Side-chain replacements in an antibody Fv against a bacterial DUF4280 protein

The target was a bacterial DUF4280 domain-containing protein.

Target sequence: MGSFILQFGCTILCPHGGVTNVVTTNSRVRVSGSFALLATDTYTITGCPFTTPAGSHPCVTIQWQNEAKRVKVSGNPVLLQTSIGLCKAADGVVQGTALITGVQTRVRGM

Starting Fv, numbered sequentially along each chain: VH: EVQLQQSGPELVKPGASVKMSCKASGYTFTSHMVHWVKQKPGQGLEWIGYIFARLDVTKYNEKFKGKATLTSDKSSSTAYMELSSLTSEDSAVYYCARESYEDYWGQGTLVTVSA VL: DIVMTQSPATLSVTPGDRVSLSCRASQSILYLLHWYRQKSHESPRLLIKYTSELLSGIPSRFSGSGSGSDFTLSINSVEPEDVGVYYCQNDNSNNFTFGSGTKLEIK

All structures and binding effects here were computed rather than measured.

The first variant was heavy F52->Y + heavy R54->L, in CDR-H2. F52 lay against target L13 and G17, and R54 hydrogen-bonded to the G17 backbone. Predicted affinity declined sharply. The Fv could not be placed reliably, perhaps because of the added hydroxyl or the missing hydrogen-bond donor.

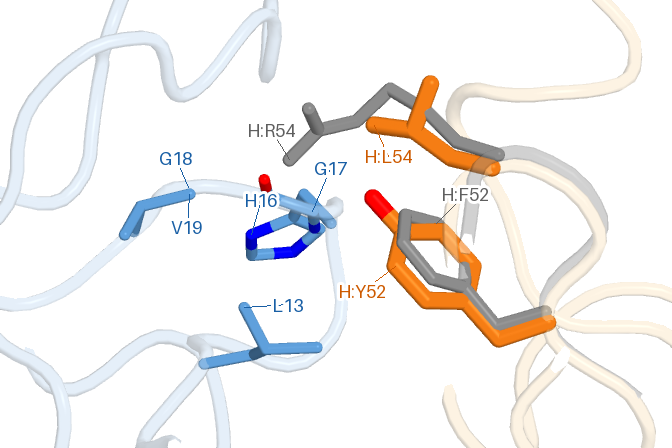
Heavy F52->Y + heavy R54->L near target L13 and G17, with old side chains gray, new ones orange and target residues blue. Here and below, any dashes link polar atoms that lie close in one sampled model; a bond that most other predictions lack is treated as absent in the text.

Light L30->Y changed a CDR-L1 leucine that touched target Q65. It greatly impaired modelled binding. No dependable pose emerged, so crowding by the larger ring was only a guess.

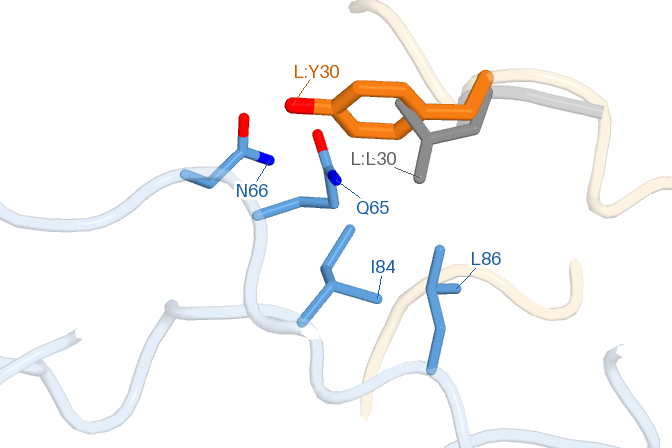
Light L30->Y laid onto the earlier design's pose, near target Q65, I84 and L86.

In light T51->A + light S93->G, T51 of CDR-L2 had no lasting target contact, while S93 of CDR-L3 hydrogen-bonded to target T97 through both side chain and backbone. The swap gave a stronger predicted binder, which became the baseline. A51 stayed clear and G93 kept a backbone bond to T97. Light D91 gained a bond to T97, and heavy E99 reached target P15. Glycine may have let the loop settle closer, though neither replacement was tested alone.

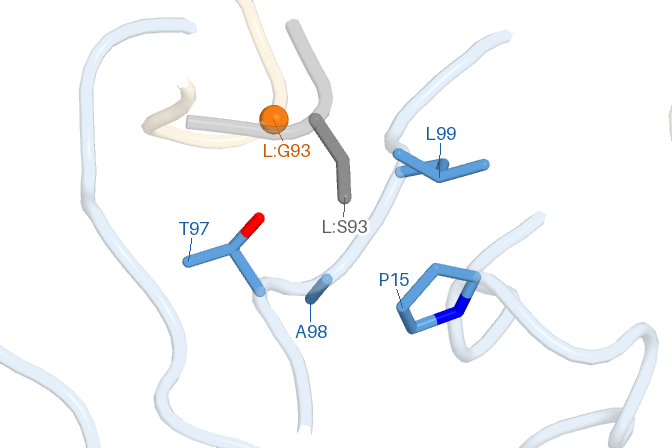
Light S93->G near target T97, A98 and L99.

Next came heavy S31->A + heavy E99->D. S31 of CDR-H1 grazed target H16, G17 and P49, and E99 of CDR-H3 rested on P15. Computed affinity fell steeply. A31 settled against P49, but D99 scarcely reached P15, and heavy Y101 traded target F50 for P15 and H16. Shortening the acid may have rearranged CDR-H3.

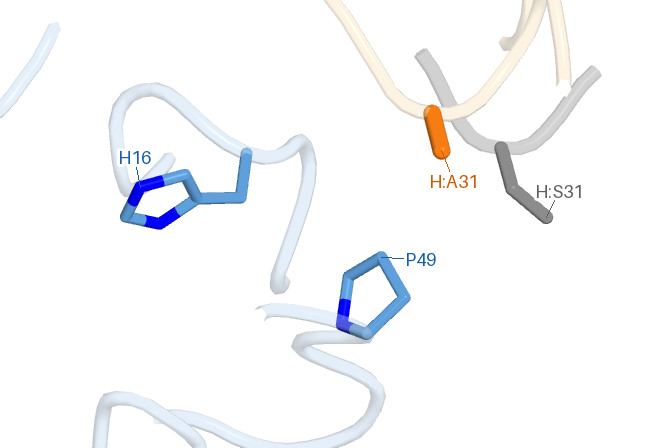
Heavy S31->A beside target H16 and P49.

Heavy E99->D alone shortened that same neighbor of P15 by a methylene. It impaired predicted binding. D99 held no stable contact, and heavy Y101 again hydrogen-bonded to target H16. Reach therefore seemed to matter beyond charge, and the milder loss suggested that S31->A had added to the previous one.

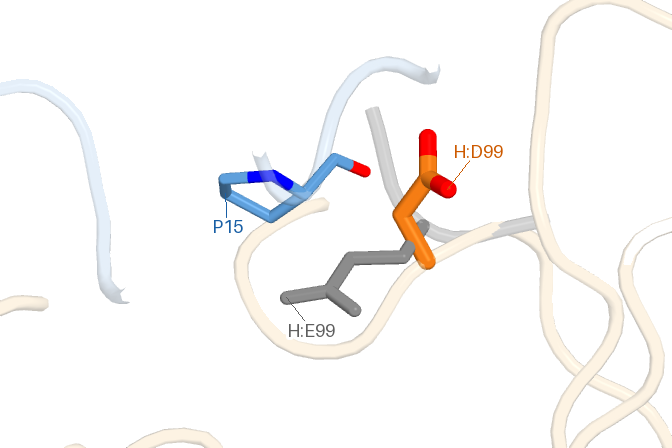
Heavy E99->D beside target P15.

Light Y50->T + light N92->S altered a CDR-L2 tyrosine that touched target Q95 and bonded to the G96 backbone, and a CDR-L3 asparagine against I84. This left a far weaker binder in the model. There was no trustworthy pose, and both smaller side chains plausibly fell short of their partners.

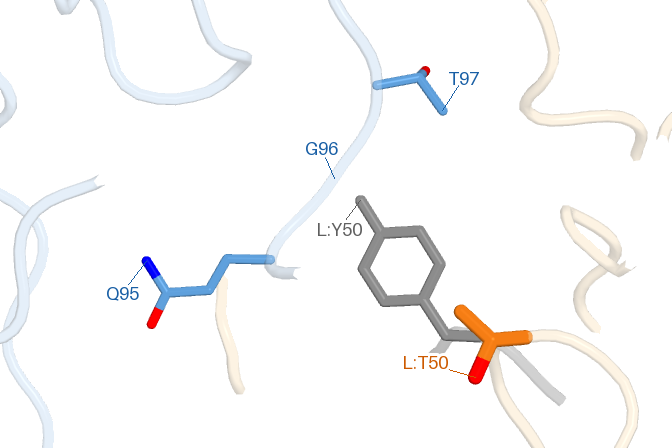
Light Y50->T near target Q95, G96 and T97.

Light Y50->F + light F96->L removed the hydroxyl from the tyrosine at Q95 and G96, and shrank a CDR-L3 residue that brushed target L99. Predicted affinity declined. The new ring still lay on Q95 and G96 but lacked the hydrogen bond, and light L96 lost touch with the target. Either loss could have contributed.

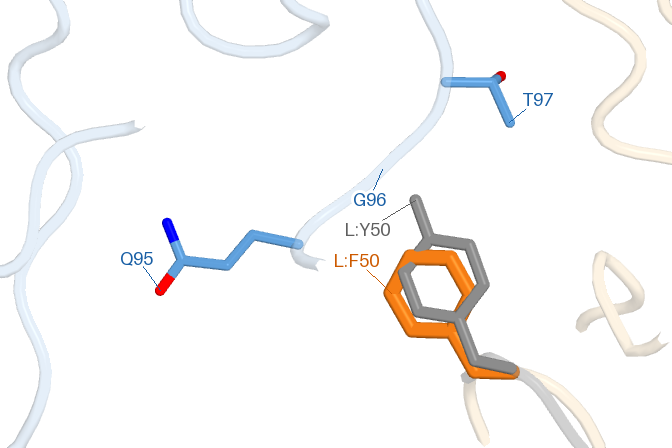
Light Y50->F near target Q95, G96 and T97.

Heavy R54->G + light L32->I took away the arginine bonded to the G17 backbone and reshaped a CDR-L1 leucine nestled against target I84, L86 and T97. Computed binding was severely impaired. As in the earlier variant lacking R54, the pose was uncertain, hinting that its bond helped anchor the Fv.

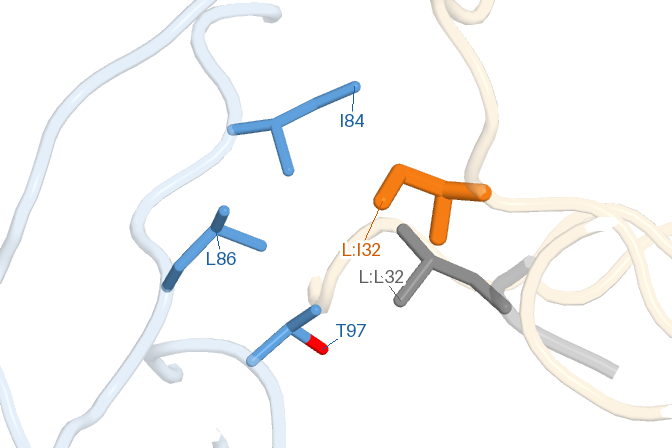
Light L32->I near target I84, L86 and T97.

Heavy Y101->L + light L32->I paired that same leucine change with one in CDR-H3, where Y101 lay on target F50 and P53. The result was a weaker predicted binder. L101 only skimmed Q95 and G96, and I32 kept just I84. Leucine probably could not span the loop as the ring had, and isoleucine's branching may have fitted less well. Since this variant still docked, R54->G became the likelier cause of the previous uncertain pose.

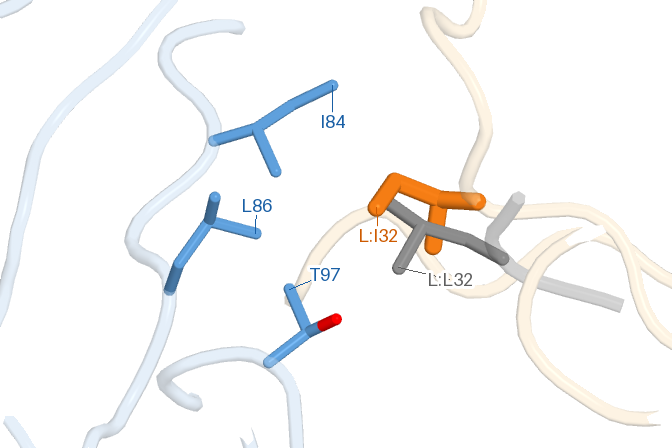
Light L32->I beside target I84, L86 and T97.

Light N92->F put a ring where CDR-L3 met target I84. Predicted affinity improved, and the variant became the baseline. F92 covered both I84 and T97, probably suiting this largely nonpolar surface better than an amide. Light Y31 gained packing and a hydrogen bond with the target at V94, the latter to its backbone. Light L32 moved from L86 and T97 to G96, and heavy E99 left P15.

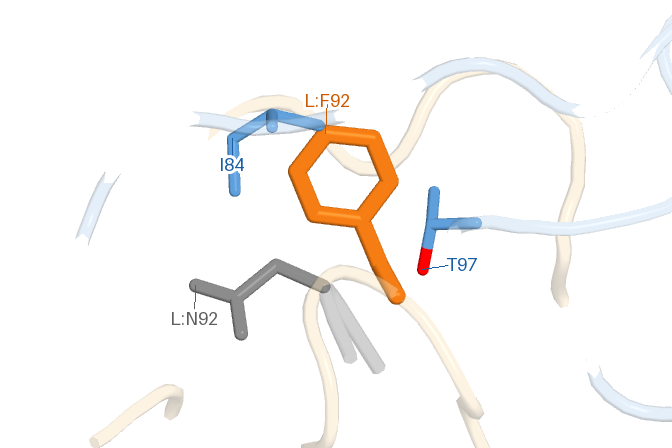
Light N92->F beside target I84 and T97.

In heavy M33->F + light N94->Q, M33 of CDR-H1 touched target L13 and L99, while N94 of CDR-L3 touched L99 and bonded to the A98 backbone. The pair improved modelled binding and was carried forward. F33 kept both partners and spread over P15, H16 and G17. Q94 lay along L99 and I100, bonding to the I100 backbone. A broader ring and a longer amide could each have helped.

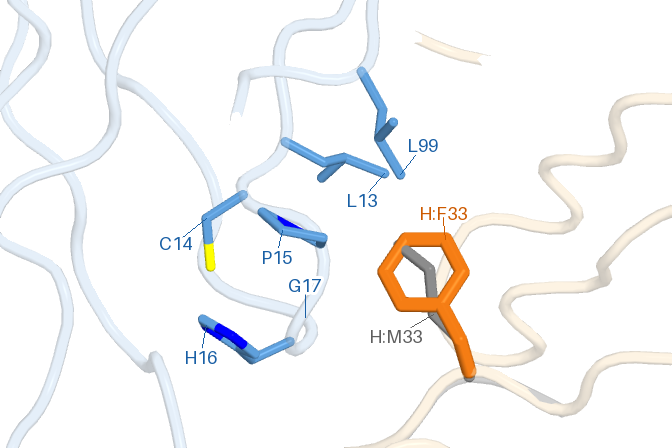
Heavy M33->F among target L13, P15, H16, G17 and L99.

Heavy F52->V replaced the CDR-H2 ring lying on target L13 and G17. It left a much weaker predicted binder. Valine only grazed L13, and although heavy L55 moved in, heavy V57 lost L13 and heavy E99 lost H16. The ring apparently filled space that a small branched side chain could not.

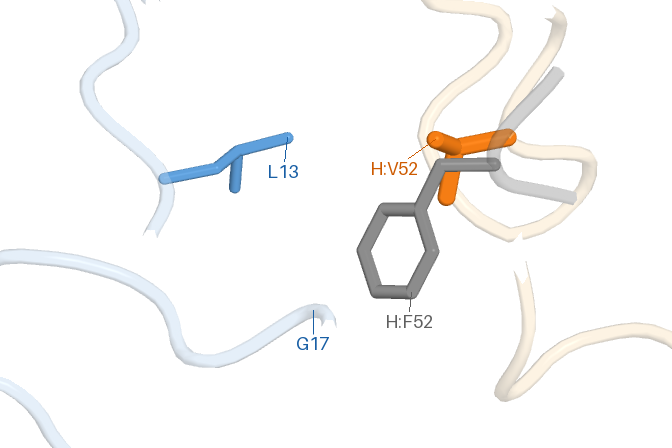
Heavy F52->V beside target L13 and G17.

Heavy F33->A + heavy E99->D cut back the ring spanning target L13, P15 to G17 and L99, along with the glutamate that now touched H16. Computed affinity declined. A33 made no lasting contact, D99 just brushed P15, and heavy F52 shifted from L13 to H16. A cavity probably opened, though E99->D had already been unfavorable by itself.

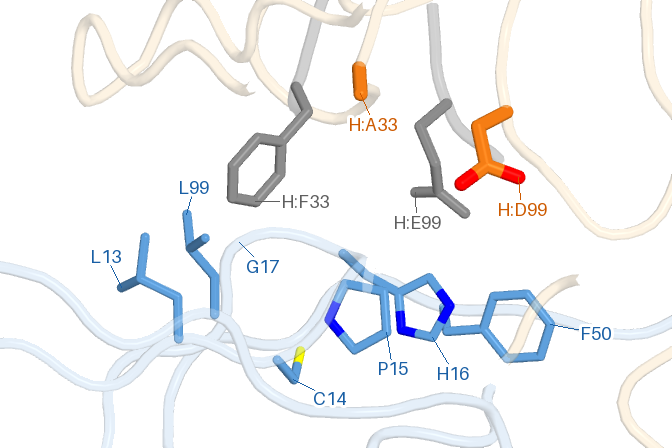
Heavy F33->A + heavy E99->D near target L13, P15, H16 and L99.

Light F92->L + light F96->M exchanged CDR-L3 rings resting on target I84 and T97, and on L99, respectively. This impaired predicted binding. L92 made only glancing contacts and M96 none that persisted, suggesting that greasiness without the rings' breadth was not enough.

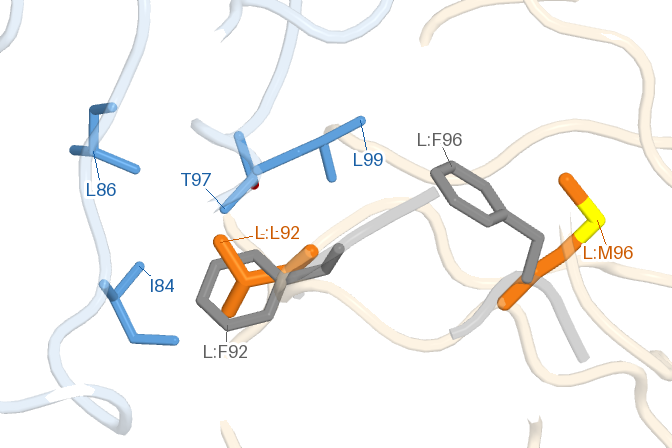
Light F92->L + light F96->M near target I84, L86, T97 and L99.

In heavy V57->T + light Y31->W, V57 of CDR-H2 touched target L13 and T101, and Y31 of CDR-L1 lay against V94 and bonded to its backbone. The swap gave a far weaker binder in the model. T57 kept only T101, and W31 touched V94 without the bond. A hydroxyl may have suited L13 poorly, but the effects were not separated.

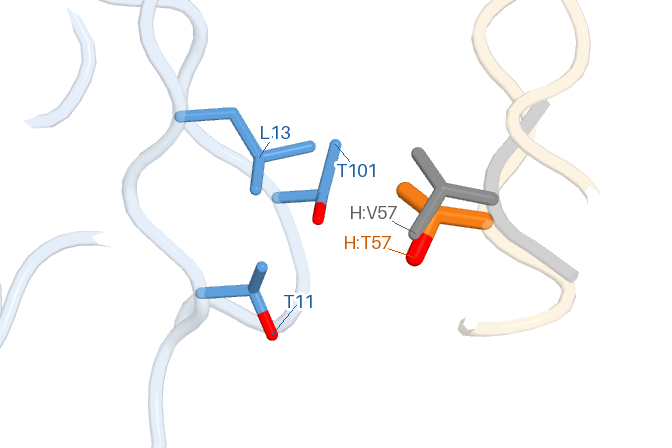
Heavy V57->T near target T11, L13 and T101.

Light Y31->W + light G93->I again changed the partner of V94, together with the glycine whose backbone bonded to target T97. Predicted affinity declined. This time W31 kept its bond, as did I93, which also reached I84. Light Q94 switched its bond from I100 to A98, so bulk at 93 may have displaced the loop, though the contacts did not clearly explain the loss.

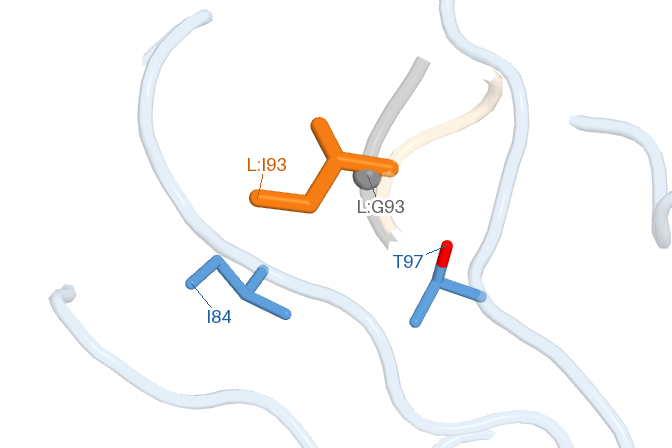
Light G93->I beside target I84 and T97.

The best design carried heavy M33->F + light T51->A + light N92->F + light S93->G + light N94->Q, and was predicted to bind far better than the start.

Final sequence: VH: EVQLQQSGPELVKPGASVKMSCKASGYTFTSHFVHWVKQKPGQGLEWIGYIFARLDVTKYNEKFKGKATLTSDKSSSTAYMELSSLTSEDSAVYYCARESYEDYWGQGTLVTVSA VL: DIVMTQSPATLSVTPGDRVSLSCRASQSILYLLHWYRQKSHESPRLLIKYASELLSGIPSRFSGSGSGSDFTLSINSVEPEDVGVYYCQNDFGQNFTFGSGTKLEIK

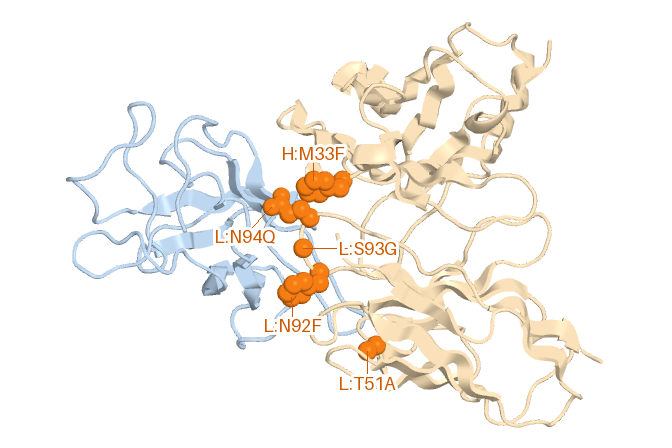
The whole final complex, with the target pale blue, the binder pale orange and side chains differing from the start as orange spheres.

The predictions favored aromatic cover for the target's nonpolar patches: heavy F33 and F52 over the strand and loop from L13 to G17, heavy Y101 on the F50 to P53 loop, light F92 on I84 and T97, and light F96 on L99. They also favored hydrogen bonds to exposed target backbone, from heavy R54 to G17, light Y31 to V94, light Y50 to Q95 or G96, and light Q94 to I100. Glycine suited light 93 beside T97, glutamate outdid aspartate at heavy 99, and valine appeared to suit heavy 57 against L13.

The changes they disfavored were shrinking those rings, removing the donors, shortening heavy E99, and adding bulk at light 30 or 93. The clearest evidence concerned light 30 and 92 and heavy 52 and 99, since the other positions were changed only in pairs.